# Fitting a minibinder to a transcriptional repressor

The surface this binder covered on its target, a transcriptional repressor, spans helices, strands and the loops beside them. It mixes greasy and aromatic side chains with charged arginines and glutamates. The binder was a helical miniprotein of 94 residues. All structures and binding outcomes described here were computed, not measured.

Target sequence: MKNRMTNQRIKILDYLRTTKKHPSAEMVFSEVKKQLPAITLATVYRNLNLLAEKGDILRLEVNGEYRFDADTKLHQHCVCKKCGKVIDLFENRIKIPLNKIKIKDFEPESASVKIFGICKKCKGGKNVKAA

Starting binder: MIEELFEELKRFLDENPEELEKIASEQGMTLEQIKEFVERLEEYYREHREEIRKEPSAKGQLLRAAIDMMLEDPKNEAALRVIPKVARLIARRQ

The two are predicted to dock like this:
Amino acid sequence: MKNRMTNQRIKILDYLRTTKKHPSAEMVFSEVKKQLPAITLATVYRNLNLLAEKGDILRLEVNGEYRFDADTKLHQHCVCKKCGKVIDLFENRIKIPLNKIKIKDFEPESASVKIFGICKKCKGGKNVKAA
Amino acid sequence: MIEELFEELKRFLDENPEELEKIASEQGMTLEQIKEFVERLEEYYREHREEIRKEPSAKGQLLRAAIDMMLEDPKNEAALRVIPKVARLIARRQ
Repeated sequence: MKNRMTNQRIKILDYLRTTKKHPSAEMVFSEVKKQLPAITLATVYRNLNLLAEKGDILRLEVNGEYRFDADTKLHQHCVCKKCGKVIDLFENRIKIPLNKIKIKDFEPESASVKIFGICKKCKGGKNVKAA
Repeated sequence: MIEELFEELKRFLDENPEELEKIASEQGMTLEQIKEFVERLEEYYREHREEIRKEPSAKGQLLRAAIDMMLEDPKNEAALRVIPKVARLIARRQ
């Protein structure tokens, strides 16, 4: 029954590719359940984990919750510490010069950056809780 | 330092029974069931440390362990929804 896992995974991936958000697994479940009423949260997690392990999507840990991003092109994430909003940084990425990293018995191959801060709404004195 | 997070969870469960009972009942669980799940979660972590420690943060490790337990036994789905909420409440009080 290869097609049943493929159909569920396709619906999950379709949502991730059309949304502009960085949804949690529960947000993905809520949206996909509209099209697949019998789907369970466990099935959603299983497919999200498989997709992330294969590199088809990105998985982020934000304040004890996984968030998912179907855009696998190289980019960085800015995370608001107060509300958990995630903002993509594509064009002004911080570049890490790997050839300047001098560590004994280690050859750097890659690096990534996650930037933490406070979004303008949260800094403006209005507290916005992360959903 | 997931061990510290487990101790914080256990302390929170003991010190905040009314708040936890409200969160638990929303997911069809009792406080006793959540306490039992946390103990099983800690045991699961000890048995699967190599895989779970691949997650870089203590909260991520806790989340990974809870998800893996749900995937092994779907009856744990309600507990998976409760534990992250409690962890977030603990974080906000610090």

Each step made substitutions in the baseline, the best binder so far, and was judged against it.

## Step 1

The first variant was Gly60→Lys + Leu63→Trp + Arg88→Tyr. Binder Leu63, in helix 4, rested against target Gly64, Glu65 and Tyr66, while the other two residues only grazed that region. The variant was predicted to bind more weakly. It had no reliable placement on the target, possibly because larger side chains crowded a close fit.

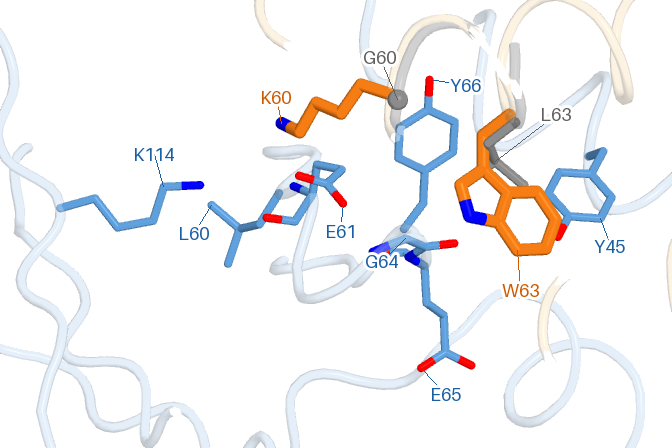
Leu63→Trp + Gly60→Lys overlaid on the earlier pose near target Glu61, Glu65 and Tyr66, with old side chains gray, new ones orange and target residues blue. In every panel, a dashed line is a polar contact in that particular model; the description keeps to bonds found in a majority of the models.

## Step 2

Lys59→Arg + Leu71→Ile + Arg81→Ala changed residues that, respectively, hydrogen-bonded to target Asn63, touched target Ala42 and Arg46, and leaned on target Leu41. Predicted binding weakened. The complex was too uncertain to show which substitution was responsible.

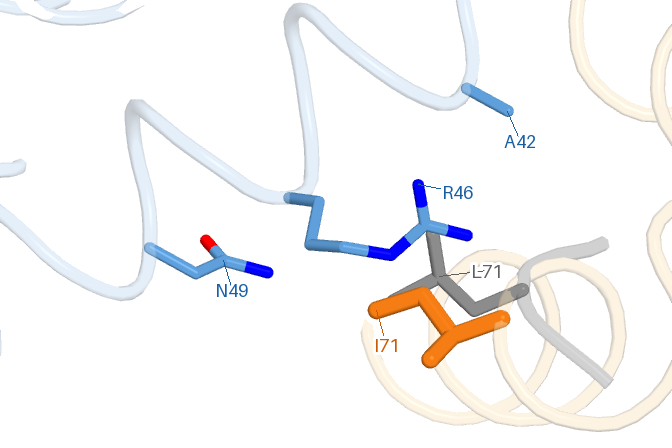
Leu71→Ile beside target Ala42, Arg46 and Asn49.

## Step 3

Next came Glu55→Arg + Leu63→Arg. Glu55, in a binder loop, formed a salt bridge with target Arg59 and a hydrogen bond to target Tyr66, which the leucine also touched. The pair was predicted to bind more weakly, with no clear docking position. A positive charge facing target Arg59 may have turned attraction into repulsion.

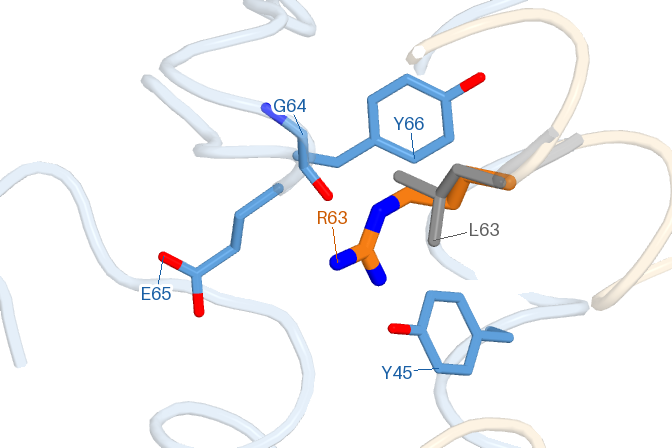
Leu63→Arg overlaid on the earlier pose, near target Tyr45, Glu65 and Tyr66.

## Step 4

Leu63→Ile, alone, replaced the side chain lying across target Gly64, Glu65 and Tyr66 with its isomer. Modelled binding was weaker, and the contacts became uncertain. Isoleucine is similarly greasy but branches nearer the backbone, which suggests that shape mattered here.

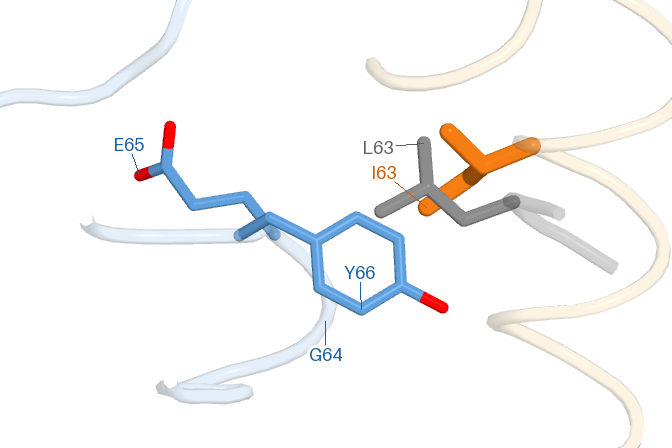
Leu63→Ile with target Gly64, Glu65 and Tyr66.

## Step 5

Gly60→Asn + Leu63→Ser + Arg88→Glu put polar side chains at three positions bordering the target stretch from Glu61 to Tyr66. This version was expected to bind more weakly. No dependable arrangement emerged. Losing the leucine's nonpolar surface could have contributed, as could placing an acid near target Glu65.

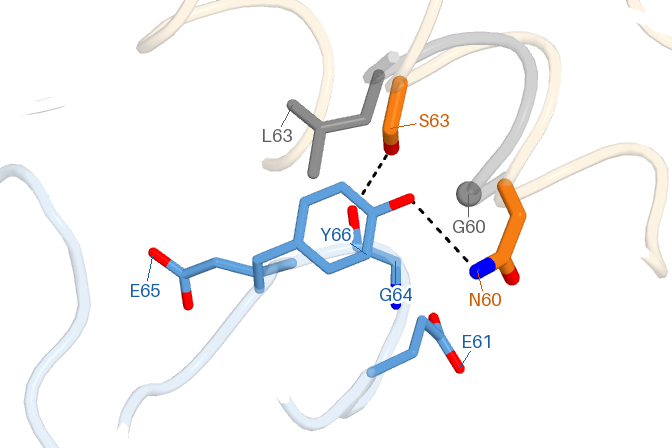
Leu63→Ser + Gly60→Asn near target Glu61, Gly64, Glu65 and Tyr66.

## Step 6

Glu55→Trp changed only the binder's partner for target Arg59 and Tyr66. The prediction was for weaker binding. Although the new geometry was unresolved, tryptophan cannot form a salt bridge, so the lost charge pair was a plausible cost.

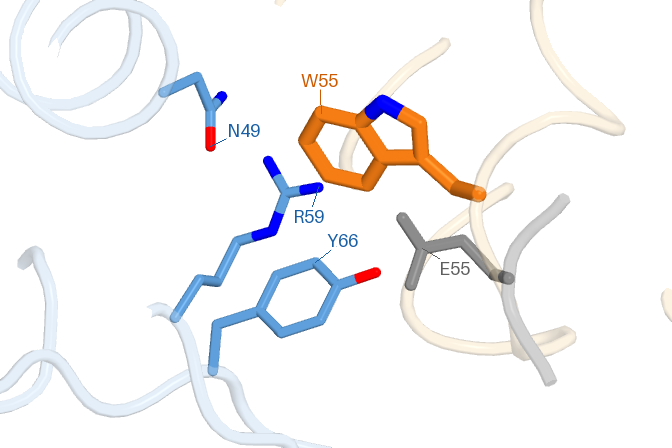
Glu55→Trp beside target Asn49, Arg59 and Tyr66.

## Step 7

Glu55→Val + Arg81→Ile placed branched, greasy residues where the binder had met target Arg59 and Tyr66 at one site and target Leu41 at another. The design was predicted to bind more weakly and could not be placed with confidence. Removing the acid may again have hurt, though the second substitution's share was unknown.

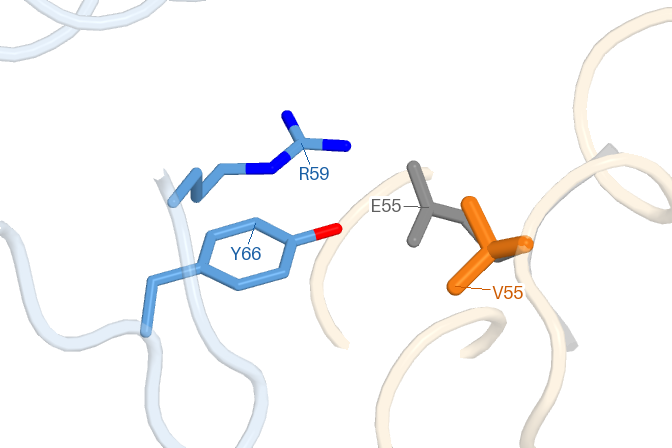
Glu55→Val superimposed on the earlier pose, with target Arg59 and Tyr66.

## Step 8

Leu71→Glu introduced an acid where helix 4 lay against target Ala42 and Arg46. Computed binding came out weaker, with no trustworthy contacts to inspect. On this baseline, any attraction to the arginine apparently did not repay the loss of leucine's packing.

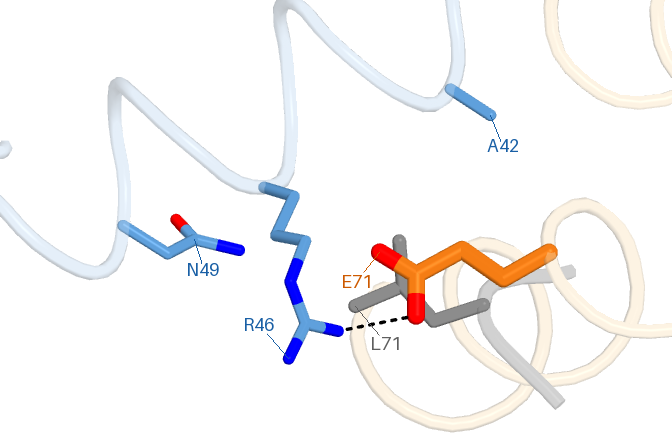
Leu71→Glu near target Ala42, Arg46 and Asn49.

## Step 9

In helix 5, Glu77→Tyr replaced a residue that sat against target Leu41. This variant was predicted to bind more weakly. An aromatic ring might seem a good neighbor for leucine, and the poorly defined complex did not explain the result.

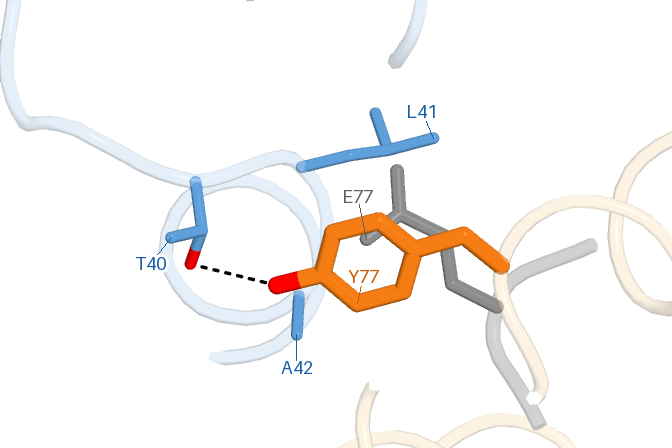
Glu77→Tyr with target Thr40, Leu41 and Ala42.

## Step 10

Leu41→Ala + Ala87→Leu altered binder positions in helices 3 and 5, neither in steady contact with the target. The design was predicted to bind more tightly and became the baseline.

Binder Ala41 still made no steady contact, and Leu87 only brushed target Gly64. Elsewhere, the binder gained a backbone hydrogen bond from Gly60 to target Tyr66 and a salt bridge from Arg88 to target Glu65. The helices may have settled differently, but neither substitution could be credited alone.

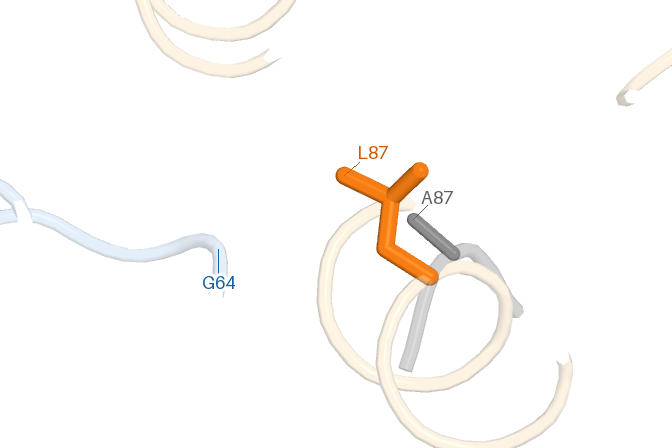
Ala87→Leu beside target Gly64.

## Step 11

Glu55→Leu + Pro56→Arg changed the loop acid that held target Arg59 and Tyr66, along with a neighbor that had no lasting contact. Predicted binding was far weaker, and the binder's position became unclear. Losing the salt bridge probably contributed, and removing proline may also have loosened the loop.

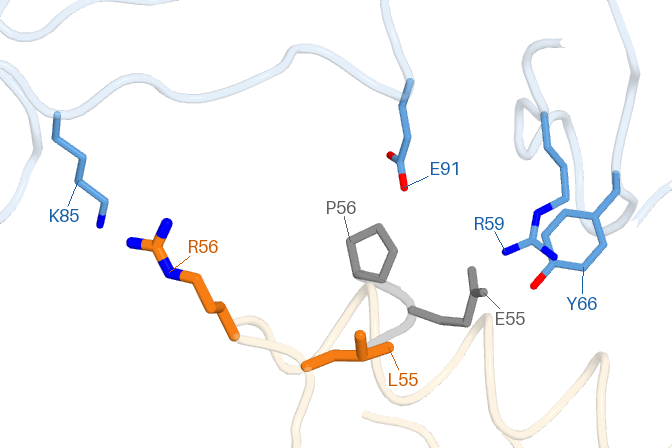
Glu55→Leu + Pro56→Arg overlaid on the earlier pose, near target Arg59 and Tyr66.

## Step 12

Leu71→Ser shortened the side chain touching target Ala42 and Arg46. The result was weaker predicted binding, without a well-defined complex. Serine presumably gave up the packing while offering little to the arginine in return.

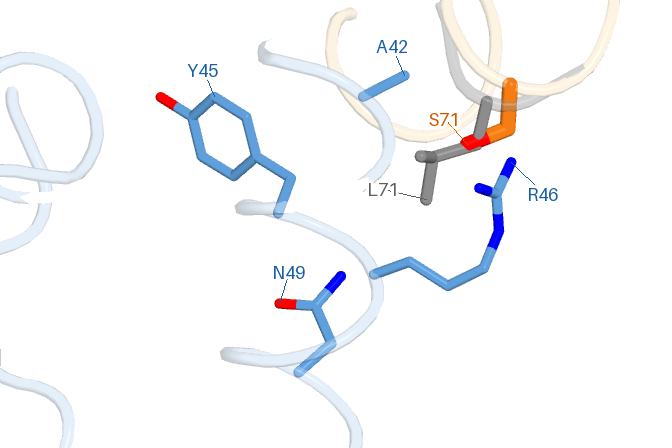
Leu71→Ser superimposed on the earlier pose, with target Ala42, Tyr45 and Arg46.

## Step 13

In Lys59→Arg + Ile67→His + Leu80→Tyr, the outgoing lysine lay against target Gly64. The isoleucine and leucine both met target Tyr45, and the isoleucine also reached target Tyr66. The trio was predicted to bind far more weakly. No reliable contacts emerged, but more polar rings may have disrupted the greasy cover over the tyrosines.

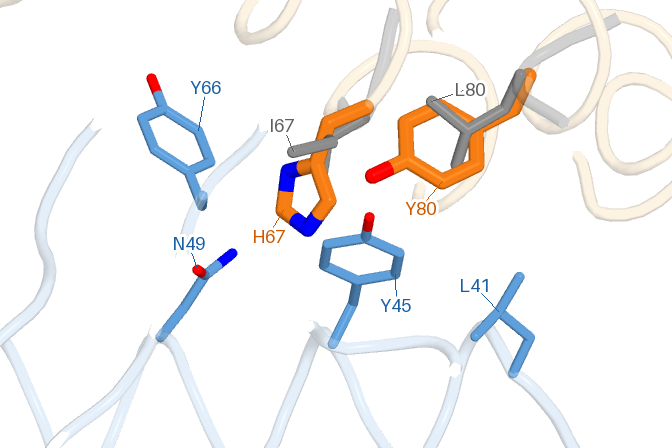
Ile67→His + Leu80→Tyr overlaid on the earlier pose, near target Leu41, Tyr45 and Tyr66.

## Step 14

Glu55→Asp + Arg64→Trp + Glu77→Ser changed, in order, the partner of target Arg59, a residue skimming target Tyr66, and one resting on target Leu41. Modelled binding fell sharply, leaving the docking uncertain. Aspartate keeps the charge but has less reach, which might have mattered, though either companion could have caused the drop.

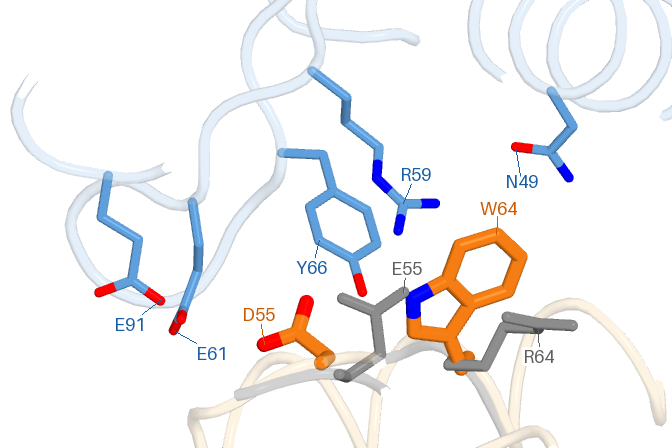
Glu55→Asp + Arg64→Trp laid over the earlier pose, with target Arg59, Glu61 and Tyr66.

## Step 15

Gly60→Met + Leu71→Tyr enlarged two helix 4 residues. The glycine had a backbone hydrogen bond to target Tyr66, and the leucine contacted target Ala42 and Arg46. Much weaker binding was predicted. With no convincing placement to examine, one possible reading is that the added bulk held the helix off the surface.

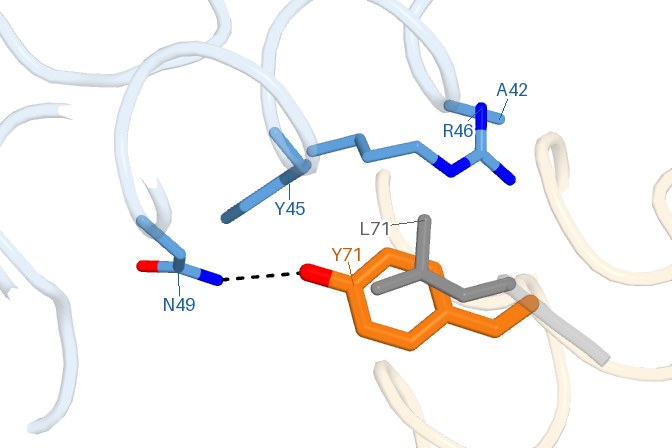
Leu71→Tyr among target Ala42, Tyr45, Arg46 and Asn49.

## Step 16

Glu77→Phe swapped the acid beside target Leu41 for a nonpolar ring. The variant was predicted to bind far more weakly, and its contacts could not be established. Together with the tyrosine result, this suggested that the position was poorly suited to large aromatics.

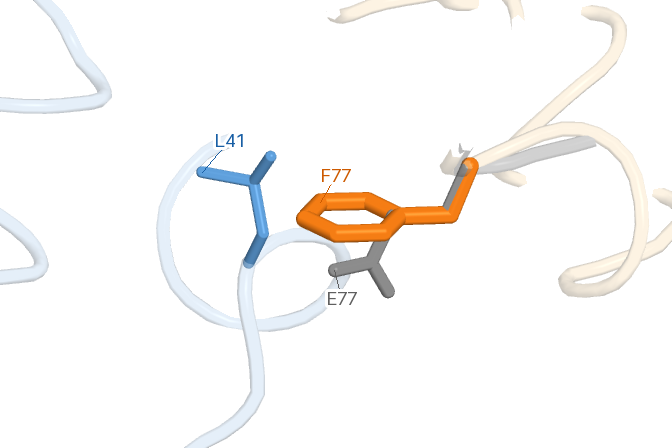
Glu77→Phe overlaid on the earlier pose beside target Leu41.

## Step 17

Met70→Ala trimmed a long helix 4 side chain that pressed against target Leu41, Ala42 and Tyr45. This design was predicted to bind far more tightly and was carried forward as the baseline.

The alanine only grazed target Ala42, and the binder shifted. Its Glu77 now lay against target Thr40 and hydrogen-bonded to the backbone of target Leu41 and Ala42. In exchange, binder Gly60 lost its hydrogen bond, and Leu63 left target Gly64 and Glu65. Methionine may have acted as a wedge, keeping the glutamate from the start of a target helix, where exposed backbone NH groups suit an acid.

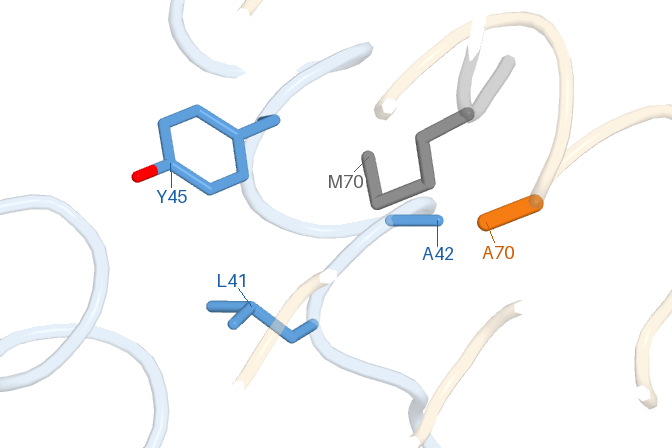
Met70→Ala with target Leu41, Ala42 and Tyr45.

## Step 18

Ile67→Thr + Arg81→Val replaced an isoleucine seated on target Tyr45 and an arginine lightly touching target Glu26, Phe29 and Leu41. The combination weakened predicted binding, so the baseline stayed.

Threonine still met target Tyr45 and valine contacted target Glu26, but the binder moved. Its Glu77 lost contact with target Thr40 and Leu41, and its Arg64 approached the like-charged target Arg59. These costs seemingly outweighed new packing by binder Leu63 and Leu71.

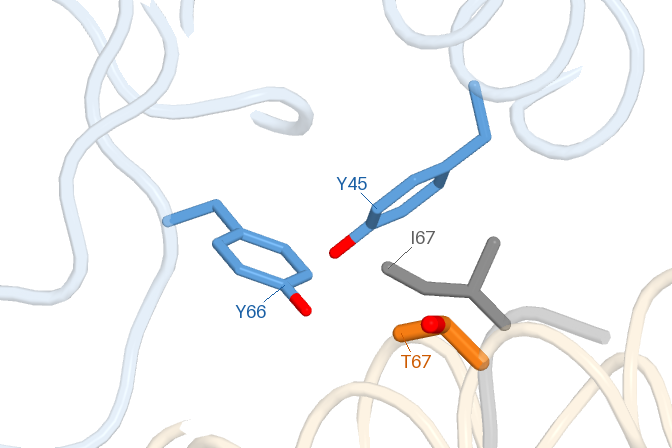
Ile67→Thr near target Tyr45 and Tyr66, with the old binder overlaid on the new pose.

## Step 19

Gln33→Glu + Lys59→Phe + Leu71→Glu changed a helix 3 residue without steady contacts, a lysine brushing target Asn63 and Gly64, and the leucine against target Ala42 and Arg46. The variant was predicted to bind more tightly and became the baseline.

Binder Phe59 spread across target Glu61, Gly64, Glu65 and Tyr66, while Glu71 lay along target Arg46 and formed a salt bridge with it. Binder Glu33 remained without a steady partner. In helix 5, Lys85 gained a salt bridge to target Glu26, and Arg88 and Ala91 settled against target Glu65 and Asn63, respectively.

The ring's broad contact and the new charge pairs probably helped, but their shares could not be separated. Leu71→Glu alone had weakened predicted binding in step 8, so either the altered interface suited it better or its companions outweighed a cost.

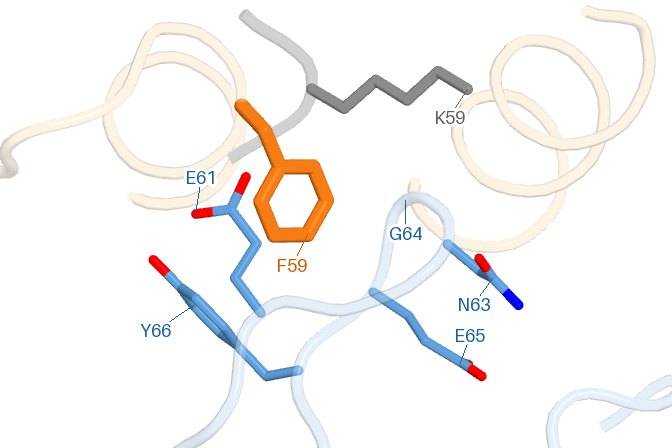
Lys59→Phe with target Glu61, Asn63, Gly64, Glu65 and Tyr66.

## What this target wants from a binder

The best design came from step 19 and was predicted to bind far more tightly than the start, with a confidently modelled interface. It carried Gln33→Glu + Leu41→Ala + Lys59→Phe + Met70→Ala + Leu71→Glu + Ala87→Leu.

Final binder: MIEELFEELKRFLDENPEELEKIASEQGMTLEEIKEFVERAEEYYREHREEIRKEPSAFGQLLRAAIDMAEEDPKNEAALRVIPKVLRLIARRQ

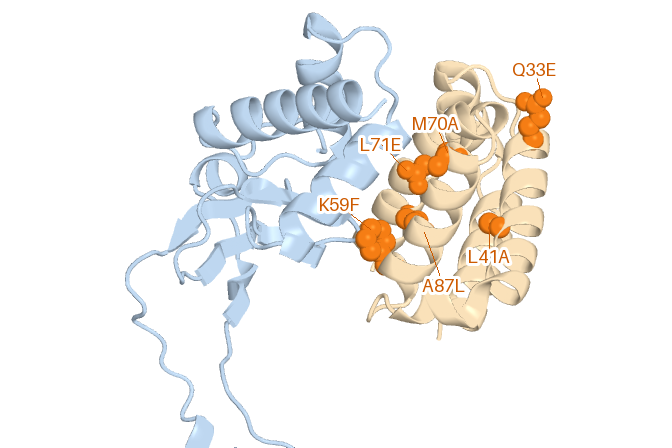
The whole final complex, with the target pale blue, the binder pale orange and side chains that differ from the start as orange spheres.

The predictions favored a greasy center, with binder Leu63, Ile67, Leu80 and Pro84 around target Tyr45, and Phe59 joining Leu63 on target Tyr66. They also favored a small residue at binder position 70, the only gain traced to a single substitution.

Around that center, the favored design matched polar groups. Binder Glu55 paired with target Arg59 and Tyr66, Ser57 with target Glu61, and Glu77 with the backbone of target Leu41 and Ala42. Binder Asp68 and Glu71 met target Arg46, while Lys85 and Arg88 paired with target Glu26, the arginine also reaching target Glu65.

The predictions went against every variant that replaced binder Glu55, Leu63, Ile67, Glu77 or Arg81, or enlarged Gly60. That evidence was clearest at positions 55, 63 and 77, where substitutions were tested alone. There, the predictions favored keeping both glutamates and the leucine, and avoiding aromatic rings in place of the acids.